The target is a bacterial DUF3310 domain-containing protein, shown as what may be a single domain: MVNNPPHYKDASGIECIEVTKHMQFCGGNCFKYLYRAGQKGDAVEDLKKAAWYAERAWIMSEVLNKEAMDGVRLVAKHRTGNIAQAMNFLAEDFWGMVEMRIKSEITRLENE

The starting design is a 90-residue minibinder: MRESLIELLRRWAELEGLAEALRQAADEAVEYLEEGRDEEAAEVLIQLLALLERRERRGIRGEGGDPEADEEVKRRAREFARAQGFKVPD

Modelled complex:
């Protein structure tokens, strides 16, 4: 048994799965890729996936329960910029604004 | 028209109990409007409109908002977005 592997936690100390286990499929995947972006792998690729899932979450009319909302907000407090803003919109199932913030971050990274 | 929309959004964003995401979107739209970034403002307003309409269909208003204020925000958002060339359903 591996106890708290470093790559499964960000600065919040909360594992992604501890948040996504309370979420519906598309919204959970959206959060997973937002959580990962810039932590592991290609950030732009992760963000493109997150944006796709945000659109799907809107189409599926997904919402967050209190446990998911609280978890997302706690993680968001340890983020900045477009990622933090996207997570704050996600906490309130505002999927359209999540997508807009993600696309802004992709543009920012591609223009660095 | 822009100035009255900014004033409406600011007053709406100050309503007690308005959902934080709606307040943030209103503030962002105001910022774009003040900067003359009308296309970006319209895009935010379209998303704000869509969320308000979806929550209304689910019996959830602006979560502590005022129904009359919500309707005026939706009307003005639709009007502004159409003026910028966006296709916005009634």
């Amino acid at each position: 048994m591996v106890n708290n592997p470093p790559h499964y936690k960000d600065a919040s100390g909360i594992e992604c799965i501890e948040v996504t286990k309370h979420m519906q499929f598309c919204g959970g995947n959206c959060f997973k890729y937002l959580y990962r972006a810039g932590q592991k792998g290609d950030a732009v690729e992760d963000l493109k996936k997150a944006a796709w899932y945000a659109e799907r979450a809107w189409i599926m009319s997904e919402v967050l329960n209190k446990e998911a909302m609280d978890g997302v907000r706690l993680v968001a407090k340890h983020r900045t910029g477009n990622i933090a803003q996207a997570m704050n919109f996600l906490a309130e199932d505002f999927w359209g604004m999540v997508e807009m913030r993600i696309k802004s971050e992709i543009t920012r990274l591609e223009n660095e | 028209m822009r100035e009255s929309l900014i004033e409406l959004l600011r007053r709406w964003a100050e309503l007690e109990g308005l959902a934080e995401a709606l307040r943030q979107a209103a503030d962002e739209a105001v910022e774009y409007l003040e900067e003359g970034r009308d296309e970006e403002a319209a895009e935010v307003l379209i998303q704000l409109l869509a969320l308000l309409e979806r929550r209304e269909r689910r019996g959830i208003r602006g979560e502590g908002g005022d129904p009359e204020a919500d309707e005026e925000v939706k009307r003005r958002a639709r009007e502004f977005a159409r003026a910028q060339g966006f296709k916005v359903p009634d």

The site on the target takes in the helical residues Trp58, Gln85, Phe89, Glu92, Gly96, Met97, Met100, Arg101 and Ser104, and the loop residues Ser61, Glu62, Val63, Asp93 and Phe94. The binder meets it with its second and third helices. All structures here are computed, and each change's effect is inferred from a prediction model, not measured. Every round alters the incumbent, the best design so far.

What happens with R54K, in the binder's third helix? The change is predicted to impair binding severely. Arg54 lies against the target's Trp58 and Ser61, hydrogen bonding to Ser61 and to the backbone of Trp58. With lysine, the model cannot place the binder reliably. Lysine keeps the charge, so what it lacks is probably arginine's flat guanidinium group, with its several hydrogen bond donors.

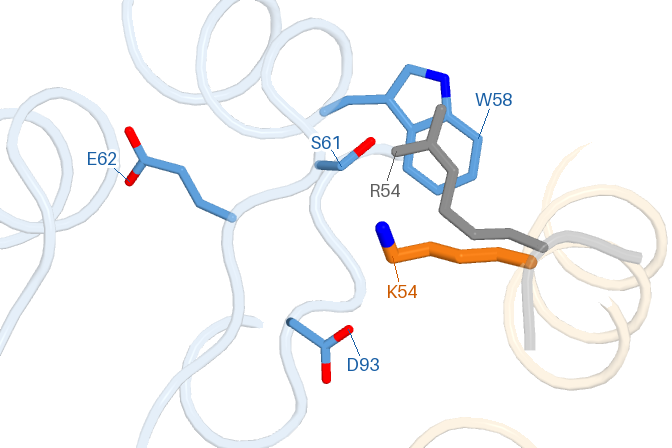
R54K, laid onto the earlier design's pose, near target Trp58, Ser61, Glu62 and Asp93, with the old side chain gray, the new one orange and the target's residues blue. The close-ups each come from a single predicted structure, whose polar contacts are dashed; the text follows the consensus of the predictions, so the two can differ.

How does E28I, in the second helix, fare? It ranks higher and becomes the incumbent. Glu28 forms a salt bridge with the target's Arg101, whereas isoleucine rests against the target's Phe89. The binder's Tyr32 now hydrogen bonds to Arg101, its Ala21 reaches Phe89, and its Val44 meets the target's Met100. Covering nonpolar surface seems worth more than the salt bridge, especially with Arg101 finding another partner.

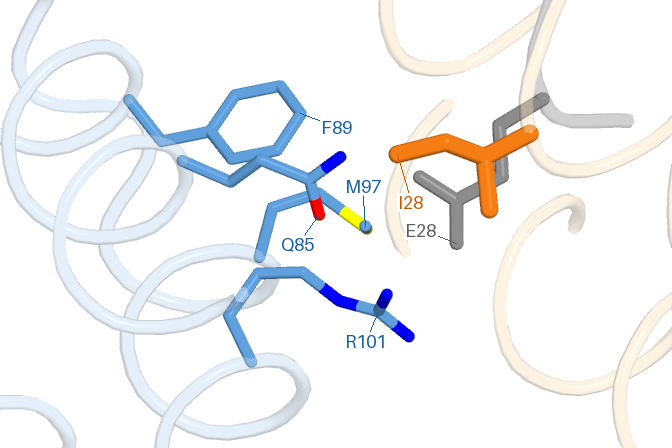
E28I with target Gln85, Phe89, Met97 and Arg101.

What does R54N do? Predicted binding is much weaker. Asparagine can donate hydrogen bonds but is probably too short here, and it holds no lasting contact with the target. The binder's Arg58 also loses a hydrogen bond to the backbone of the target's Ser61, and Val44 leaves Met100.

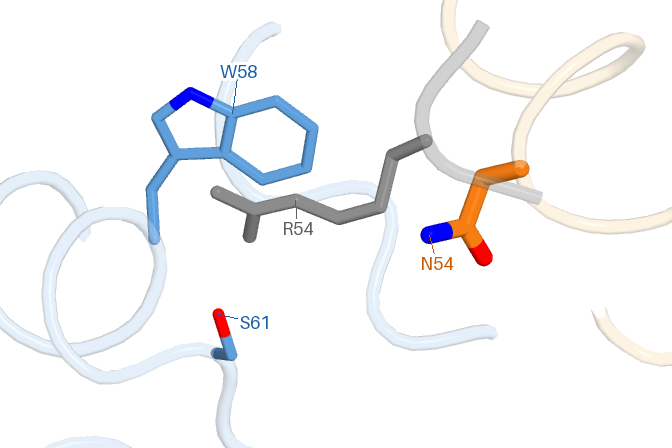
R54N with target Trp58 and Ser61.

Back in the second helix, what follows from A25L? The design ranks far lower. Ala25 sits against the target's Phe94, while leucine meets Phe89 in a shifted pose. The binder's Glu20 and Gln24 gain contacts with the target's Asn88, and Gln24 with Gln85. However, Ala21 loses Phe94 and its backbone hydrogen bond to the target's Glu92, and Ile28 loses Phe89. The larger side chain appears to push the helix out of its seat.

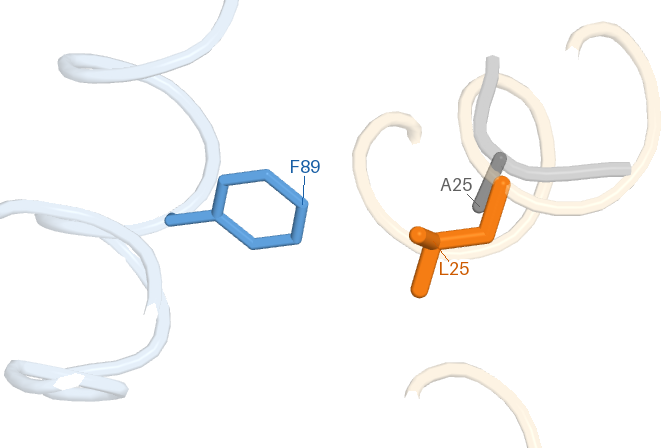
A25L near target Phe89, with the old binder laid onto the new pose.

What is the effect of reversing a charge with R54E? It is predicted to weaken binding sharply. Glutamate only grazes the target's Ser61, and the binder's Arg58 loses its bond to that residue's backbone. A carboxylate cannot replace arginine as a donor to the Trp58 backbone, and it may be unwelcome near the target's acidic Glu62 and Asp93.

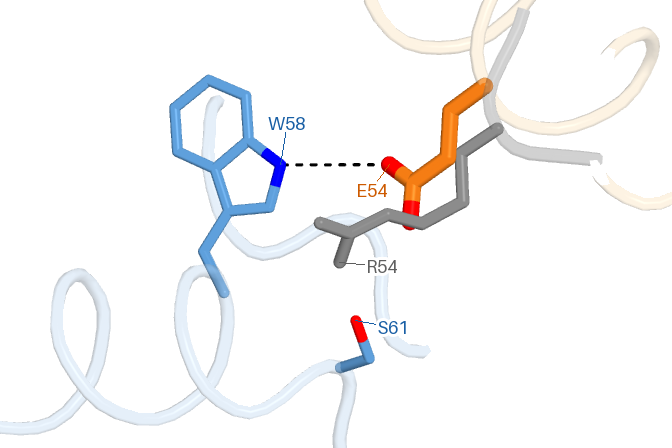
R54E with target Trp58 and Ser61.

How about A19P, in the loop before the second helix? This ranks far below the incumbent. Ala19 only brushes the target's Glu92, and proline has no stable contact, but the effects spread. The binder's Ala21 loses Phe94 and its bond to Glu92, while Arg54 gives up the Trp58 backbone for those of Glu92 and Asp93. Proline's rigid ring may alter how the helix begins, and so how the binder sits.

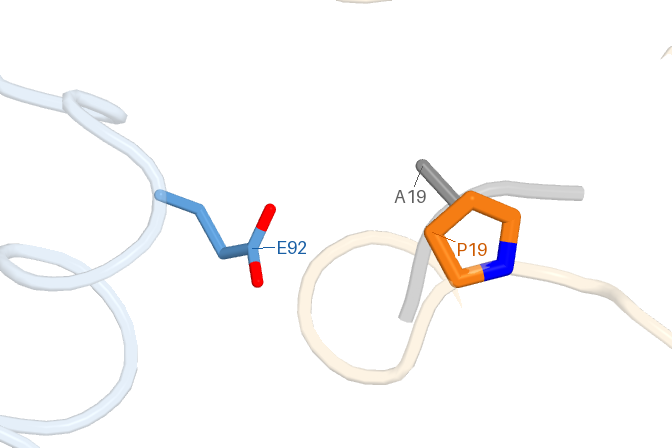
A19P with target Glu92.

Where does R54Q rank? Far lower than the incumbent. Glutamine is longer than asparagine, yet makes only glancing contact with the target's Trp58. The backbone hydrogen bonds from the binder's Ala21 to Glu92 and from its Arg58 to Ser61 are both lost. A neutral amide apparently cannot match arginine's reach and bonding.

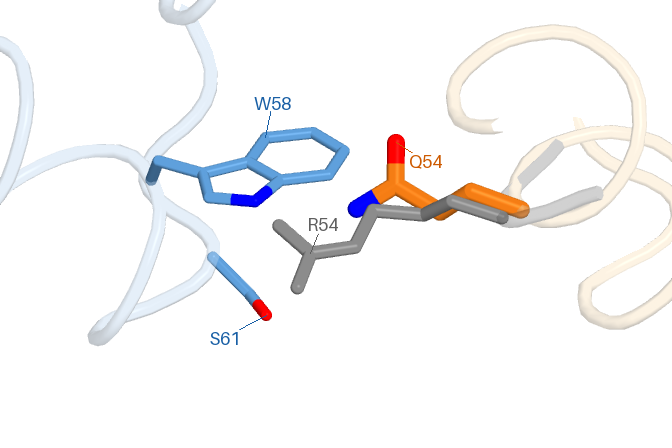
R54Q with target Trp58 and Ser61.

What does the model make of A25M? The change is predicted to impair binding greatly. Where alanine fits against the target's Phe94, methionine leaves the binder without a dependable placement. Both leucine and the more flexible methionine fare badly, which suggests that there is room for only a small side chain.

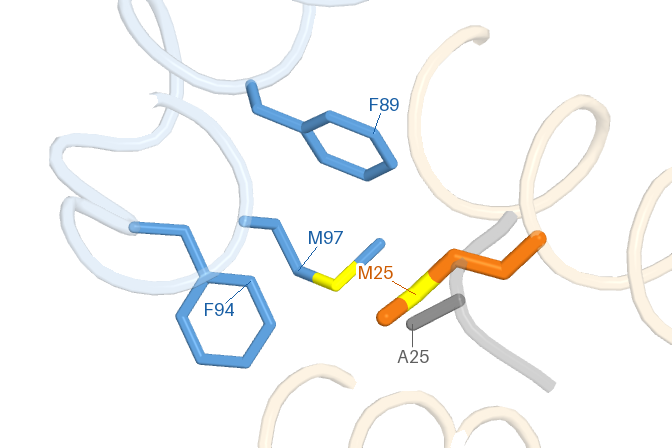
A25M with target Phe89, Phe94 and Met97.

What comes of E20K, at the start of the second helix? Predicted binding is about the same, and the incumbent stays. By now Glu20 has only marginal contact with the target's Glu92. Lysine comes near the target's Arg73, a like charge, at no evident cost, perhaps because the position is peripheral.

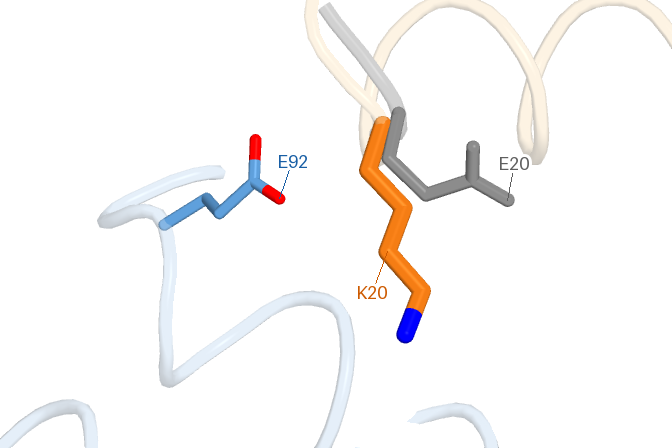
E20K with target Glu92.

One turn along the helix, what does Q24W do? It ranks about level and is not kept. Gln24 lies against the target's Phe89, and tryptophan touches both Phe89 and Asn88, but the binder's Ala21 loses its backbone bond to Glu92. The extra packing and the lost bond may roughly cancel.

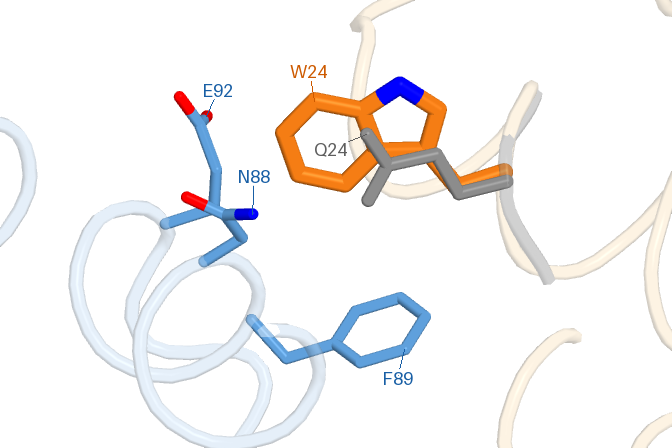
Q24W with target Asn88, Phe89 and Glu92.

And Q24A, at the same position? It is predicted to improve binding, making E28I/Q24A the incumbent. Alanine touches the target's Phe89 just as glutamine does, so the contacts alone do not explain the gain. Alanine favors helices, and it may also avoid the cost of confining a flexible polar side chain against the ring.

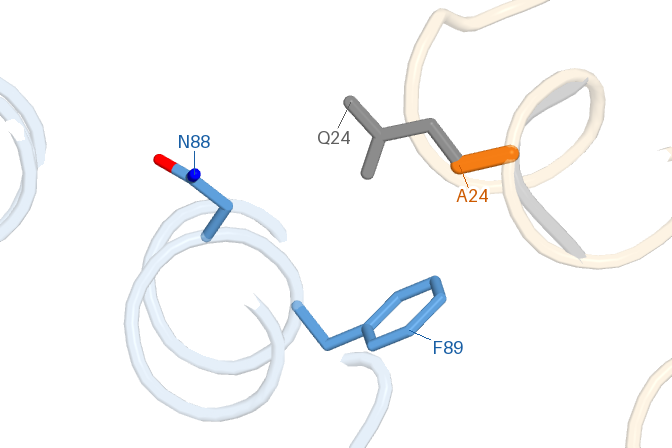
Q24A with target Asn88 and Phe89.

How does the hydrophobic substitution R54V fare? It is predicted to weaken binding greatly. Valine still touches the target's Trp58, but it loses Ser61 and cannot donate arginine's hydrogen bond to the backbone. Nonpolar contact alone seems insufficient here.

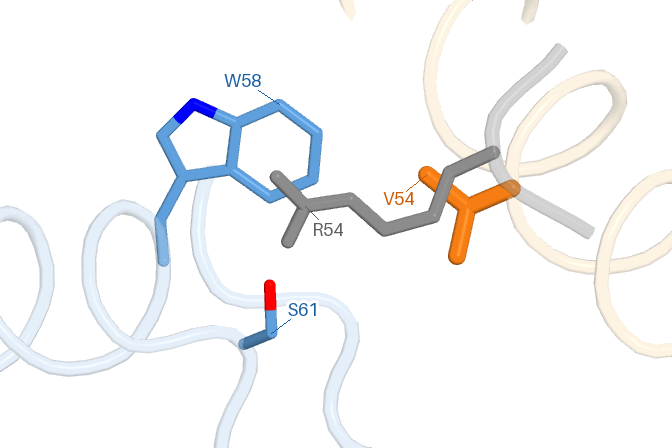
R54V with target Trp58 and Ser61.

What happens with A24H? The design ranks lower. Histidine keeps the contact with the target's Phe89, but the binder's Ile28 loses a contact it has by now made with Arg101. The ring may nudge the helix. Since tryptophan does about as well as glutamine here, the inference is that alanine is preferred, though larger residues can be accommodated.

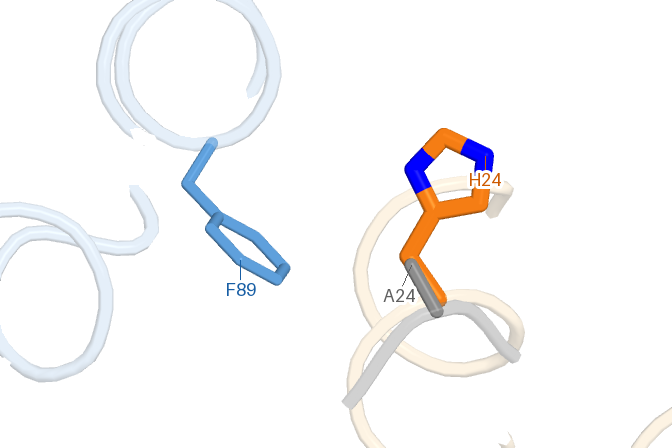
A24H with target Phe89.

What about swapping one isomer for another with I28L? Predicted binding falls steeply. Ile28 packs against the target's Phe89 and Arg101, whereas with leucine no trustworthy pose emerges. Isoleucine branches closer to the backbone, so shape may matter as much as hydrophobicity, though without a pose the cause remains uncertain.

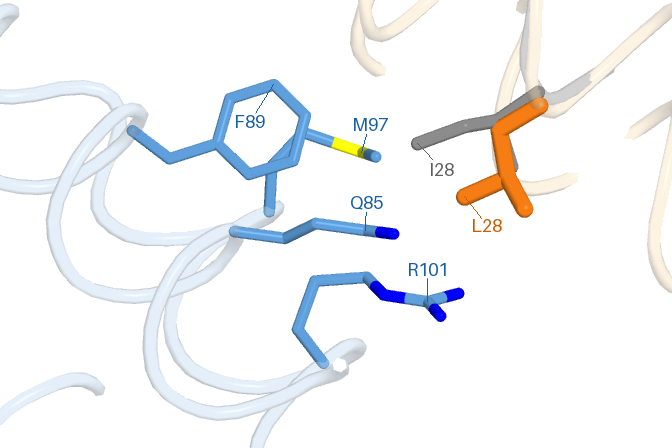
I28L with target Gln85, Phe89, Met97 and Arg101.

In the third helix, what does L51F bring? It is predicted to strengthen binding, and the incumbent becomes E28I/Q24A/L51F. Leu51 touches the target's Phe94, and phenylalanine extends that contact to Asp93. The binder's Arg55 loses both its salt bridge with Asp93 and its hydrogen bond to the Glu92 backbone. The broad aromatic face probably fills the space well enough to outweigh those polar links.

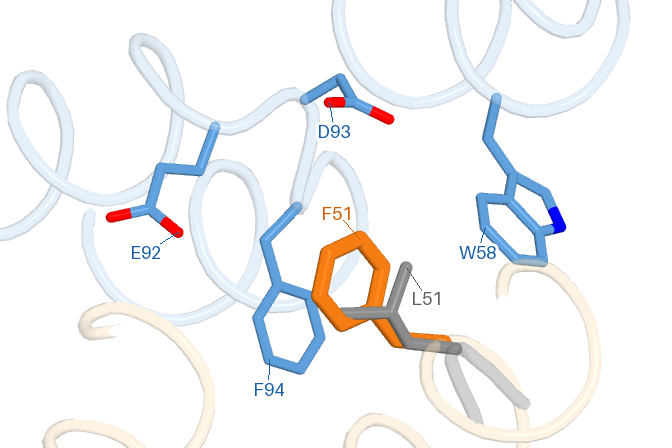
L51F with target Trp58, Glu92, Asp93 and Phe94.

How does A21D, early in the second helix, compare? It ranks below the incumbent. Ala21 nestles among the target's Phe89, Glu92 and Phe94. Aspartate keeps these neighbors but lacks the backbone bond to Glu92 and puts a negative charge close to it. The binder's Ala25 gains Met97, while Gln47 loses Met97 and Phe51 loses Asp93. Repulsion and a charge lodged against aromatic rings are likely costs.

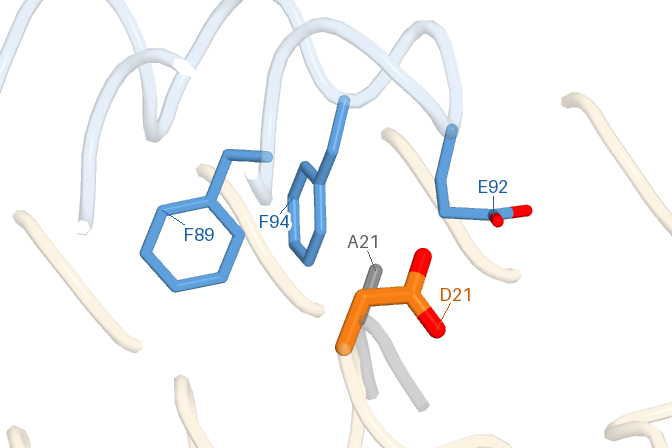
A21D with target Phe89, Glu92 and Phe94.

What does A50R do in the third helix? Predicted binding hardly moves, so alanine stays. Both residues lie against the target's Trp58, and arginine finds no new partner. Its long side chain can presumably extend toward solvent.

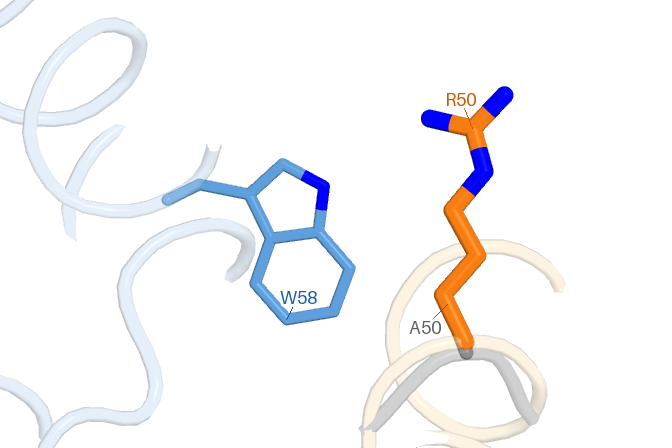
A50R with target Trp58.

What is the result of Q47D, a turn earlier? The change is predicted to impair binding. Gln47 spans the target's Gly96, Met97 and Met100, while the shorter aspartate reaches only the first two. Besides covering less, it sets a charge against a largely nonpolar surface, which is probably unfavorable.

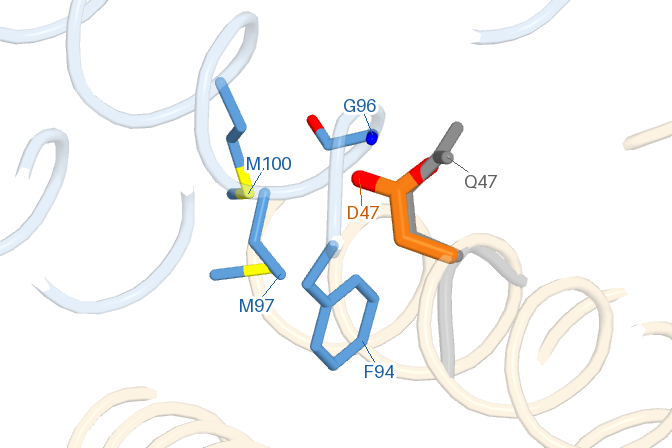
Q47D with target Phe94, Gly96, Met97 and Met100.

Where does E20A leave the design? It ranks about the same and is not carried forward. Like glutamate, alanine scarcely meets the target's Glu92, and the binder's Phe51 loses its contact with Asp93 without apparent penalty. Acidic, basic and small side chains all fare alike at position 20, suggesting that it contributes little.

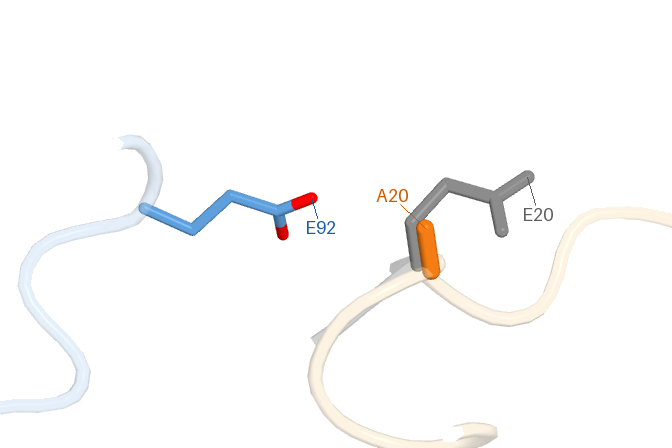
E20A with target Glu92.

The best design overall is E28I/Q24A/L51F, which ranks far above the start and has a confidently predicted interface: MRESLIELLRRWAELEGLAEALRAAADIAVEYLEEGRDEEAAEVLIQLLAFLERRERRGIRGEGGDPEADEEVKRRAREFARAQGFKVPD

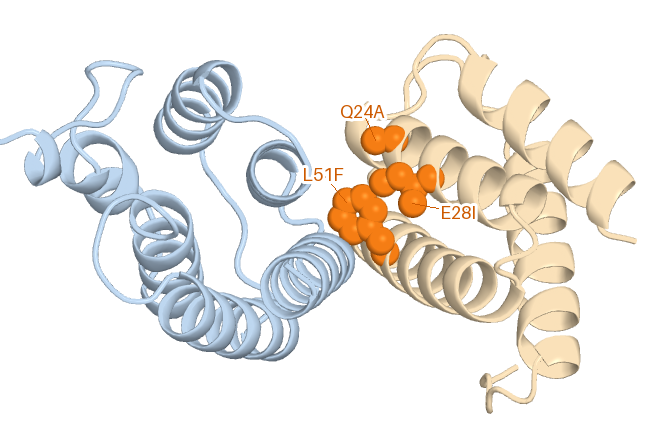
The final complex, with the target pale blue, the binder pale orange and the side chains that differ from the start as orange spheres.

The predictions favor a binder that fits closely around the target's Phe89 and Phe94. On the second helix, that means alanine at 21, 24 and 25, and isoleucine at 28, with Tyr32 hydrogen bonding to the target's Arg101. On the third, they favor an aromatic ring at 51 against Asp93 and Phe94, and a long, neutral Gln47 over Gly96, Met97 and Met100, supported by the binder's Glu43 and Val44. Arg54 is the polar anchor at the target's Trp58 and Ser61, and no replacement tried comes close. Beside it, the binder's Arg58 links to Ser61 and Asp93.

Positions 20 and 50 tolerate the substitutions tried. The predictions argue against bulk at 25, aspartate at 21 or 47, histidine at 24, proline at 19, and even the conservative swaps to leucine at 28 and lysine at 54.